The target is a hemerythrin-like domain-containing protein from Bacteroidota.

Target sequence: MSKTLHQFFENDHRQIDLFLKKALKQPGGIELNYYHQFRSRLLRHIKMEEKLLFPTAKKVNPELITELIPKYRLDHGAITALMVPVPTLSLLKVIRYILKKHNIAEEETGGLYEICESLTQGQTQELLEELRATKEVPVHPPNTIPLALEAAKRALLRAGYDYHEIVSIAE

Starting minibinder: MTLEEIEEQLRLLIANLKTARGLFMDPGEEDQGEDGNSPAAILLRIFHMVLREAKKELREYLKKNQ

Modelled complex:
């Protein structure tokens, strides 16, 4: 069992990475049960950050957290938007690319998890108990309307990500 | 797309919006509209664009059944 918040969230990232890897393991296709598990675990992970980690850290230092978290929350929104349309190999590669950059920024020295852990160190065990008890977030079927992907691409651009540029890199 | 399929996709969009608002909206924080950069604003833009497509398909269905 993880003893620190940093290790807890990093371990959760590794489990989420495994579900996405398994969803992409089949050549030429996407294994939909693993993709469902990926989305479920990732939405729960986002919930833990948005509803538990960020508010707890914000109580300790509101100015720092208010300035720090907008870019991470924007990433959370972009990633969530990409999970709405029907999945394709290109779509999942874009999700993986964004998630990799997002997770590194959270995990690195001086990054989000180090800062939040330092701010919340007086309540680590209590917060870990709440995190472990976090209930699942509803995962809805992918939306089949053809415009759903185009809408996600436009939303990503507002978050600073160019879908087509990322697809060409992730080949 | 059939009318039934359009209705189901609208239902799913509403469910996704409720989920997103639950994840990202702080108490007392109202939406920032389609032009904001918050997670909720990003998802609202997706739902708005998909809703416009669904309305277009509904309008075409009604024309064919006049």
């Amino acid at each position: 069992m993880s003893k620190t918040l940093h290790q807890f969230f990093e371990n959760d990232h590794r489990q989420i990475d495994l579900f996405l890897k398994k969803a992409l393991k089949q050549p030429g296709g996407i294994e939909l049960n693993y993709y469902h598990q990926f989305r479920s675990r990732l939405l729960r992970h986002i919930k833990m950050e948005e509803k538990l980690l960020f508010p707890t850290a914000k109580k300790v230092n509101p100015e720092l957290i208010t300035e720090l978290i907008p870019k991470y929350r924007l990433d959370h929104g972009a990633i969530t938007a990409l999970m709405v349309p029907v999945p394709t190999l290109s779509l999942l590669k874009v999700i993986r690319y964004i998630l990799k950059k997002h997770n590194i920024a959270e995990e690195e020295t001086g990054g989000l998890y180090e800062i939040c852990e330092s701010l919340t160190q007086g309540q680590t065990q209590e917060l870990l108990e709440e995190l472990r008890a976090t209930k699942e977030v509803p995962v809805h079927p992918p939306n089949t309307i053809p415009l759903a992907l185009e809408a996600a691409k436009r939303a990503l651009l507002r978050a600073g990500y160019d879908y087509h540029e990322i697809v060409s890199i992730a080949e | 797309m059939t009318l039934e399929e359009i209705e189901e996709q609208l239902r799913l969009l509403i469910a996704n919006l409720k989920t997103a608002r639950g994840l990202f909206m702080d108490p007392g924080e109202e939406d920032q509209g389609e032009d904001g950069n918050s997670p909720a604003a990003i998802l609202l833009r997706i739902f708005h664009m998909v809703l416009r497509e669904a309305k277009k398909e509904l309008r075409e269905y009604l024309k064919k059944n006049q």

All structures and binding effects here are predicted from computer models, not measured.

## Step 1: N16Q, I42E, I46P

After N16Q, I42E and I46P, the binder is predicted to show a large gain in affinity over the start. In helix 1, Q16 keeps the contact with target H140, reaches V84 and hydrogen-bonds to the P141 backbone. In helix 2, E42 trades target A155 for L74 and a salt bridge with R158. P46 stays against target A81 and A151 but leaves A152; a compact residue may suit this alanine-rich surface. No mutation can be credited alone, and all three enter the template, the best design so far.

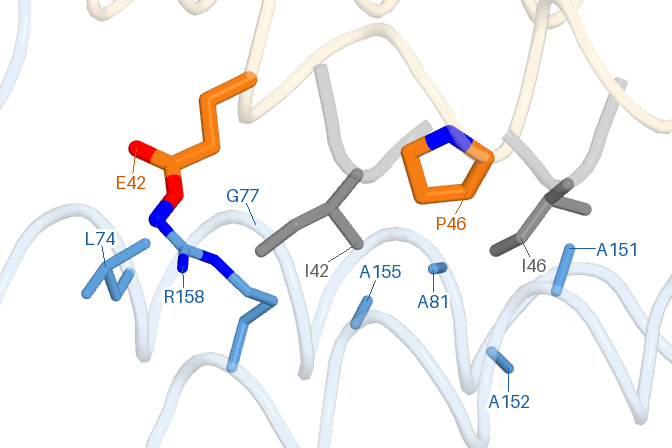
I46P and I42E, with old side chains gray and new ones orange, beside target A81, A151 and R158 in blue. These views use one predicted model apiece and draw its polar contacts as dashes; a bond that most other predictions lack is treated as absent in the text.

## Step 2: Q9R, E42I

Predicted binding under Q9R and E42I is improved. In helix 1, R9 gives up glutamine's side-chain hydrogen bond to target N143, keeps the bonds to T144 and adds packing there. Restoring I42 replaces the salt bridge with nonpolar contact on target R158, so the bridge appears dispensable. Both mutations carry forward.

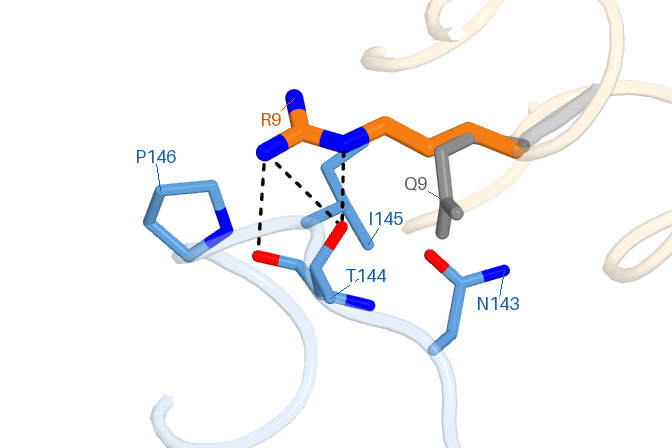
Q9R beside target N143, T144 and I145.

## Step 3: R9T, T19Y

R9T with T19Y: a much worse predicted binder. The short T9 touches target I145 but loses the hydrogen bonds to N143 and T144. Further along helix 1, Y19 exchanges a hydrogen bond to target H140 for one to the P138 backbone and lies along P138 to H140. Either the lost bonds or the added bulk could be responsible.

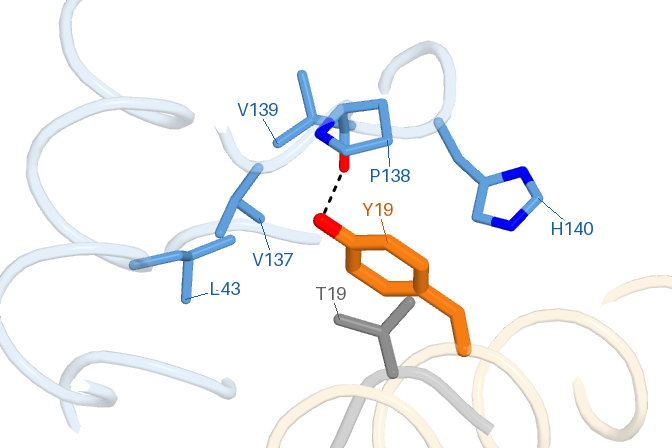
T19Y beside target P138, V139 and H140.

## Step 4: R9M, G22M, L43E

After R9M, G22M and L43E, the binder is expected to lose much affinity relative to the template. M9 lacks arginine's bonds to target T144, while M22 adds packing on target K47 and V137. In helix 2, E43 retains target L74 but loses R73. Placing a charge against leucine may compound the loss at position 9.

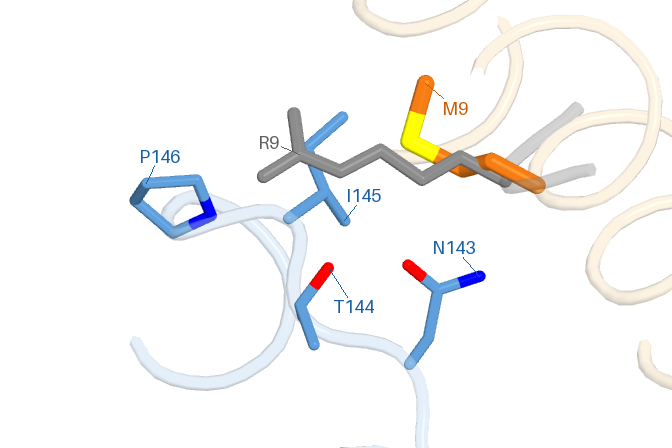
R9M beside target N143, T144 and I145.

## Step 5: R9M, L13Y

Modelled binding under R9M and L13Y is impaired. This time M9 makes no lasting contact with the target. Y13 keeps leucine's packing on target N143 and I145 and adds a hydrogen bond to N143, which apparently cannot replace arginine's hold on this loop.

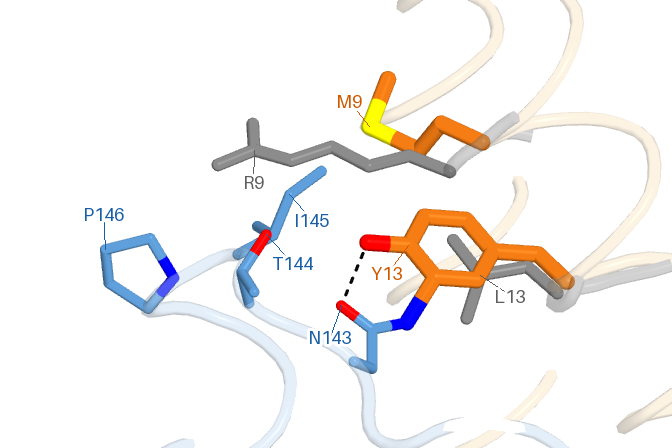
L13Y and R9M near target N143 to P146.

## Step 6: L12Y, A15Y

L12Y with A15Y: essentially no change in predicted binding. In helix 1, Y12 adds target H140 to its contact with P141, and Y15 still rests on H140. However, binder positions 15, 16 and 19 lose hydrogen bonds to this loop. Gains and losses may cancel, and the template stays.

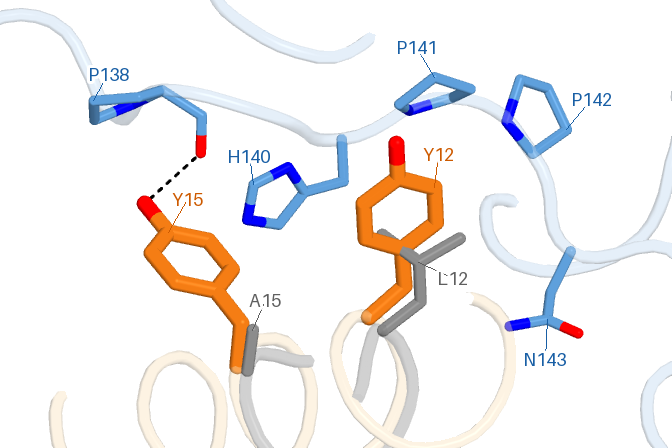
L12Y and A15Y beside target H140 and P141.

## Step 7: R45Y, E57W

After R45Y and E57W in helix 2, computed affinity falls below the template's. Y45 removes a positive charge near target R158 but only grazes R154. W57 lies on target I145, as glutamate did, while binder V50 and E53 lose packing. The rings seem to add too little to offset this.

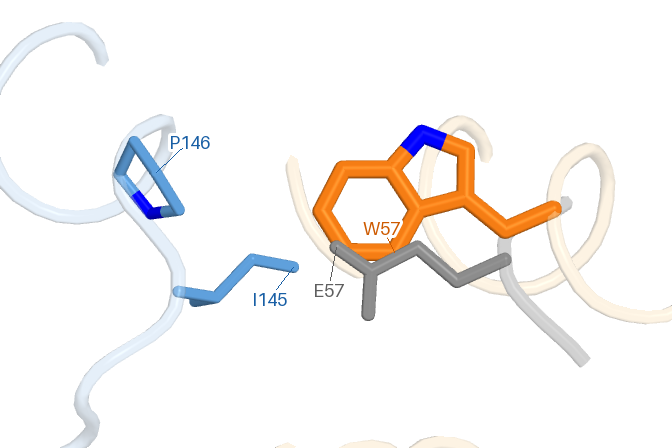
E57W beside target I145 and P146.

## Step 8: L13T, P46L

Binding under L13T and P46L is predicted to weaken. T13 swaps packing on target N143 and I145 for a hydrogen bond to N143. L46 reaches beyond proline's contacts to target V84 and A152, yet binder L43 loses target R73 and L74. As with the original isoleucine, bulk at position 46 may seat the helix less well, though T13 could also contribute.

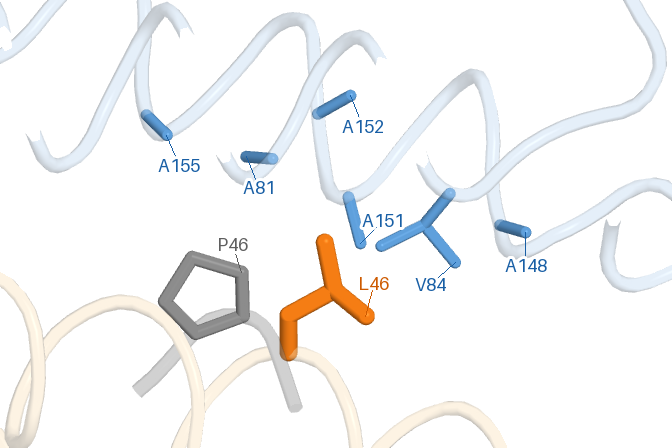
P46L among target A81, V84, A151 and A152.

## Step 9: L12F, L13M, L43M

L12F, L13M and L43M: about the same modelled binding. F12 remains on target P141, M13 moves from target N143 and I145 to V84, and M43 keeps target R73 while exchanging L74 for G77. These hydrophobic replacements appear tolerated, but none is retained.

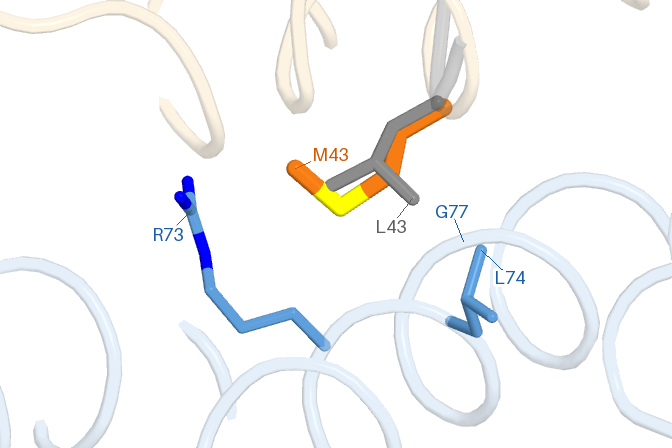
L43M beside target R73, L74 and G77.

## Step 10: L23F, L43Y, F47Q

After L23F, L43Y and F47Q, a large loss in affinity is predicted. In the template, L23 contacts target K47 and V137, L43 contacts target R73 and L74, and F47 covers target T80 and V84. The variant cannot be placed reliably, so crowding by the new rings is only a conjecture.

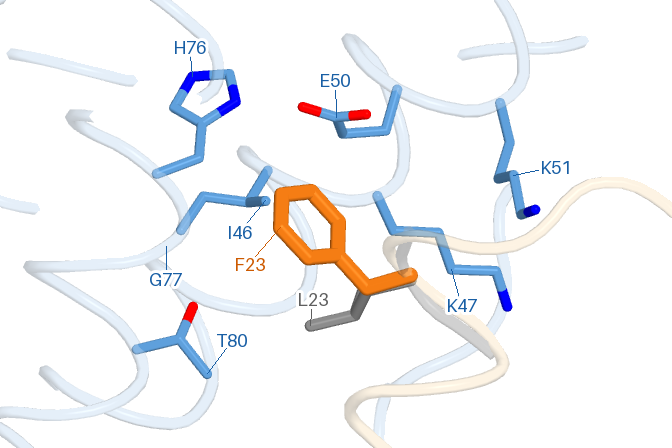
L23F near target K47, E50 and K51, with the variant overlaid on the template's pose.

## Step 11: L13A, Q16N

Computed binding under L13A and Q16N is improved. A13 leaves target I145 and only brushes N143. N16 keeps target V84 but gives up H140 and the bond to P141. Binder L12 and F47 gain contacts with target N143 and A81, respectively. Smaller side chains may let others settle, although the contacts do not clearly explain the gain. This variant becomes the template.

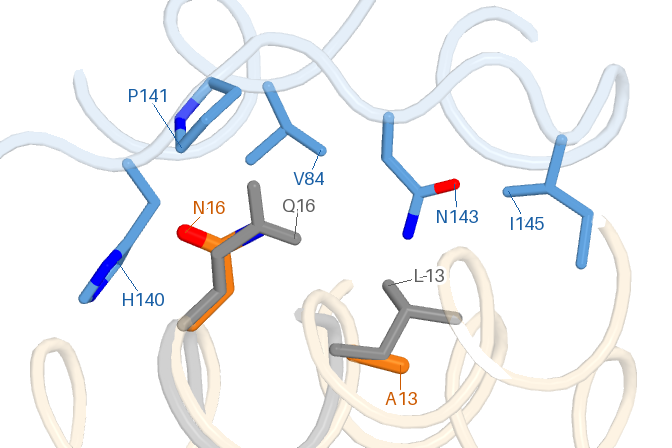
Q16N and L13A near target V84, H140, N143 and I145.

## Step 12: I6A, M49Q

I6A with M49Q: no appreciable change in expected binding. Neither residue at position 6 engages the target consistently. Q49 replaces packing on target A151 and R154 with a hydrogen bond to R154, plausibly an even trade. The template is unchanged.

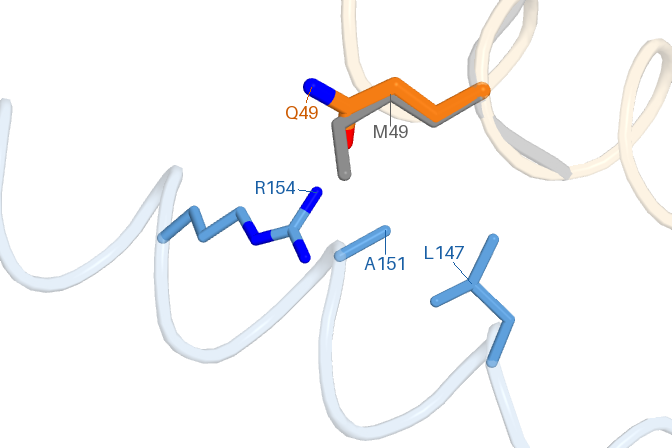
M49Q beside target L147, A151 and R154.

## Step 13: A15L, V50I

After A15L and V50I, predicted affinity is on a par with the template's. L15 still touches target H140, but binder positions 15 and 19 lose their hydrogen bonds to it. I50 adds target A151 to valine's contact with A148. Neither mutation is kept.

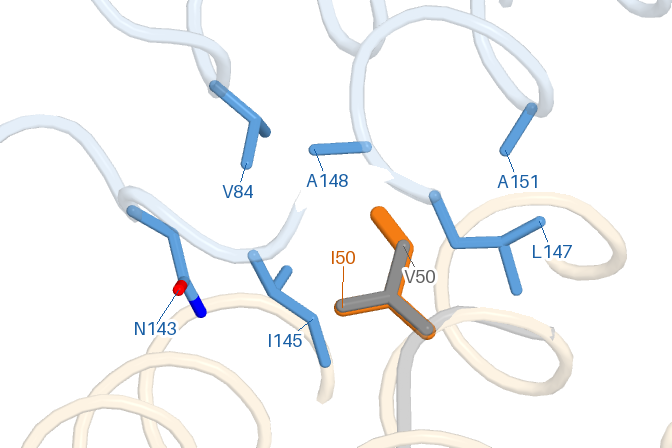
V50I beside target A148 and A151.

## Step 14: F24D, M49Y, E53Y

Predicted binding under F24D, M49Y and E53Y is severely impaired. In the template, F24 nestles among target E50, H76, G77 and T80; the small, charged D24 makes only a backbone hydrogen bond to target K51. Y49 moves to target L147, and Y53 loses glutamate's contacts with target I145 and L147. The binder shifts, and R9 loses its hydrogen bonds. Removing the F24 ring is a plausible cause, but the tyrosines may share the blame.

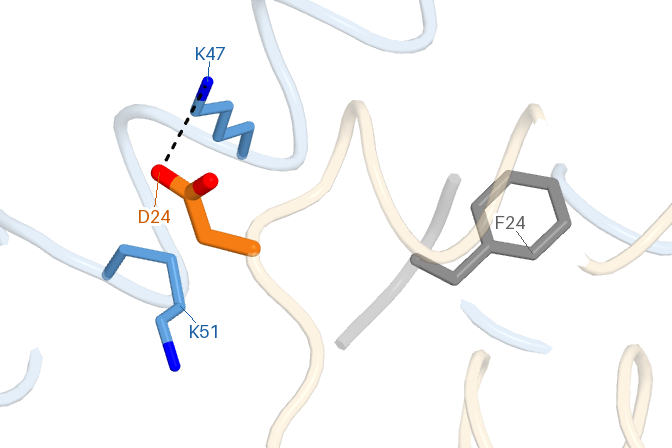
F24D near target K47 and K51, with the old binder overlaid on the new pose.

## Step 15: A13N, P39K, E53F

A13N, P39K and E53F: a far weaker binder in the prediction. Beforehand, A13 and P39 lightly touch target N143 and R73, respectively, and E53 rests on target I145 and L147. Lysine might repel target R73, but with no dependable model of the complex, the cause remains open.

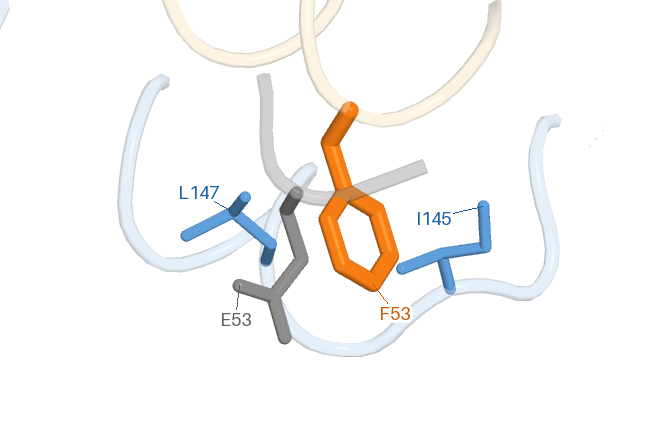
E53F beside target I145 and L147.

## Step 16: M25I, F47S

After M25I and F47S, the binder is expected to roughly match the template, which stays. Loop residue 25 still bonds to target K51 through its backbone, which needs no particular side chain. S47 gives up target T80, A81 and V84, while binder D26 gains a salt bridge with target K51. Either the F47 ring contributes little or the bridge compensates.

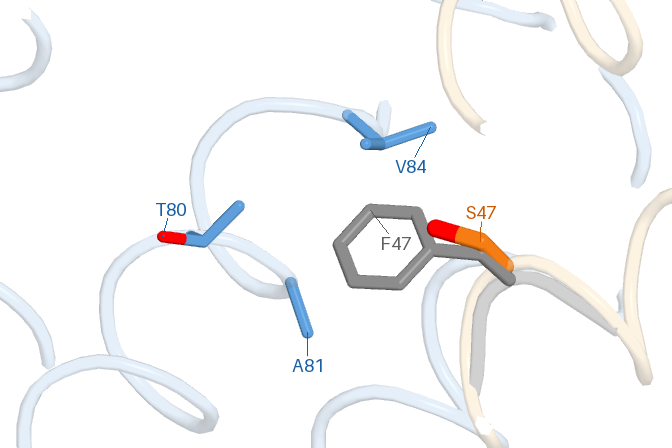
F47S beside target T80, A81 and V84.

## Step 17: L12I, N16V

Modelled binding under L12I and N16V is preserved. I12 meets target P141 and N143 just as leucine does, and V16 moves from target V84 to H140. The similar side-chain sizes may explain the tie, and neither mutation carries forward.

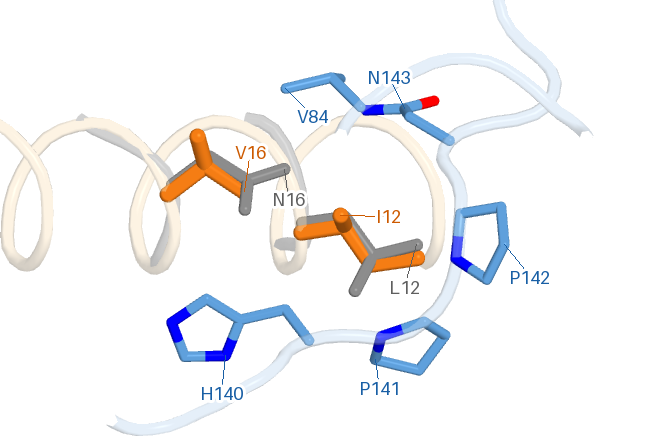
L12I and N16V near target V84, H140, P141 and N143.

## What the target wants

The best design is the template from step 11. It differs from the start by Q9R, L13A and I46P and is predicted to bind far better.

Final sequence: MTLEEIEERLRLAIANLKTARGLFMDPGEEDQGEDGNSPAAILLRPFHMVLREAKKELREYLKKNQ

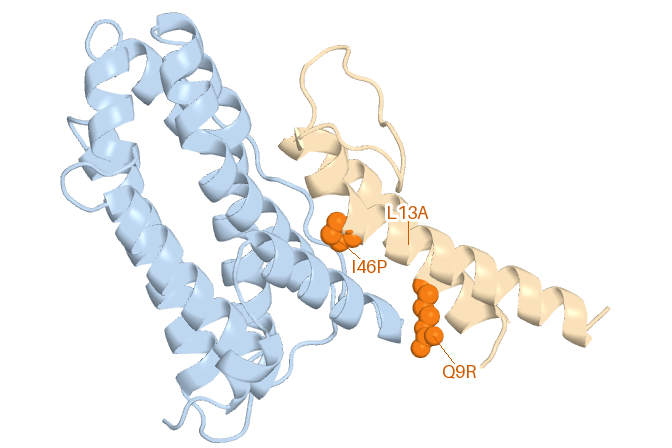
The final complex, with the target pale blue, the binder pale orange and side chains that differ from the start as orange spheres.

The predictions favor a binder that holds both the target's H140 to I145 loop and the neighboring helices. Because every step combines mutations, preferences at single positions are inferences.

Along the loop, the favored binder has a long polar residue at position 9, preferably arginine, hydrogen-bonding to target T144. Small residues suit positions 13 and 19, namely alanine and threonine, while position 12 accepts several hydrophobic or aromatic side chains. Against the helices, the predictions favor phenylalanine at 24 beside target H76 and T80, leucine or methionine at 43 near target R73, and compact proline at 46 against target A81 and A151. Position 42 needs no salt bridge.

The changes to avoid are those found in weaker predicted binders, notably threonine or methionine at 9, aspartate at 24, glutamate or tyrosine at 43, bulky aliphatic residues at 46 and aromatic rings at 53. Extra contacts alone do not reliably improve predicted binding to this target.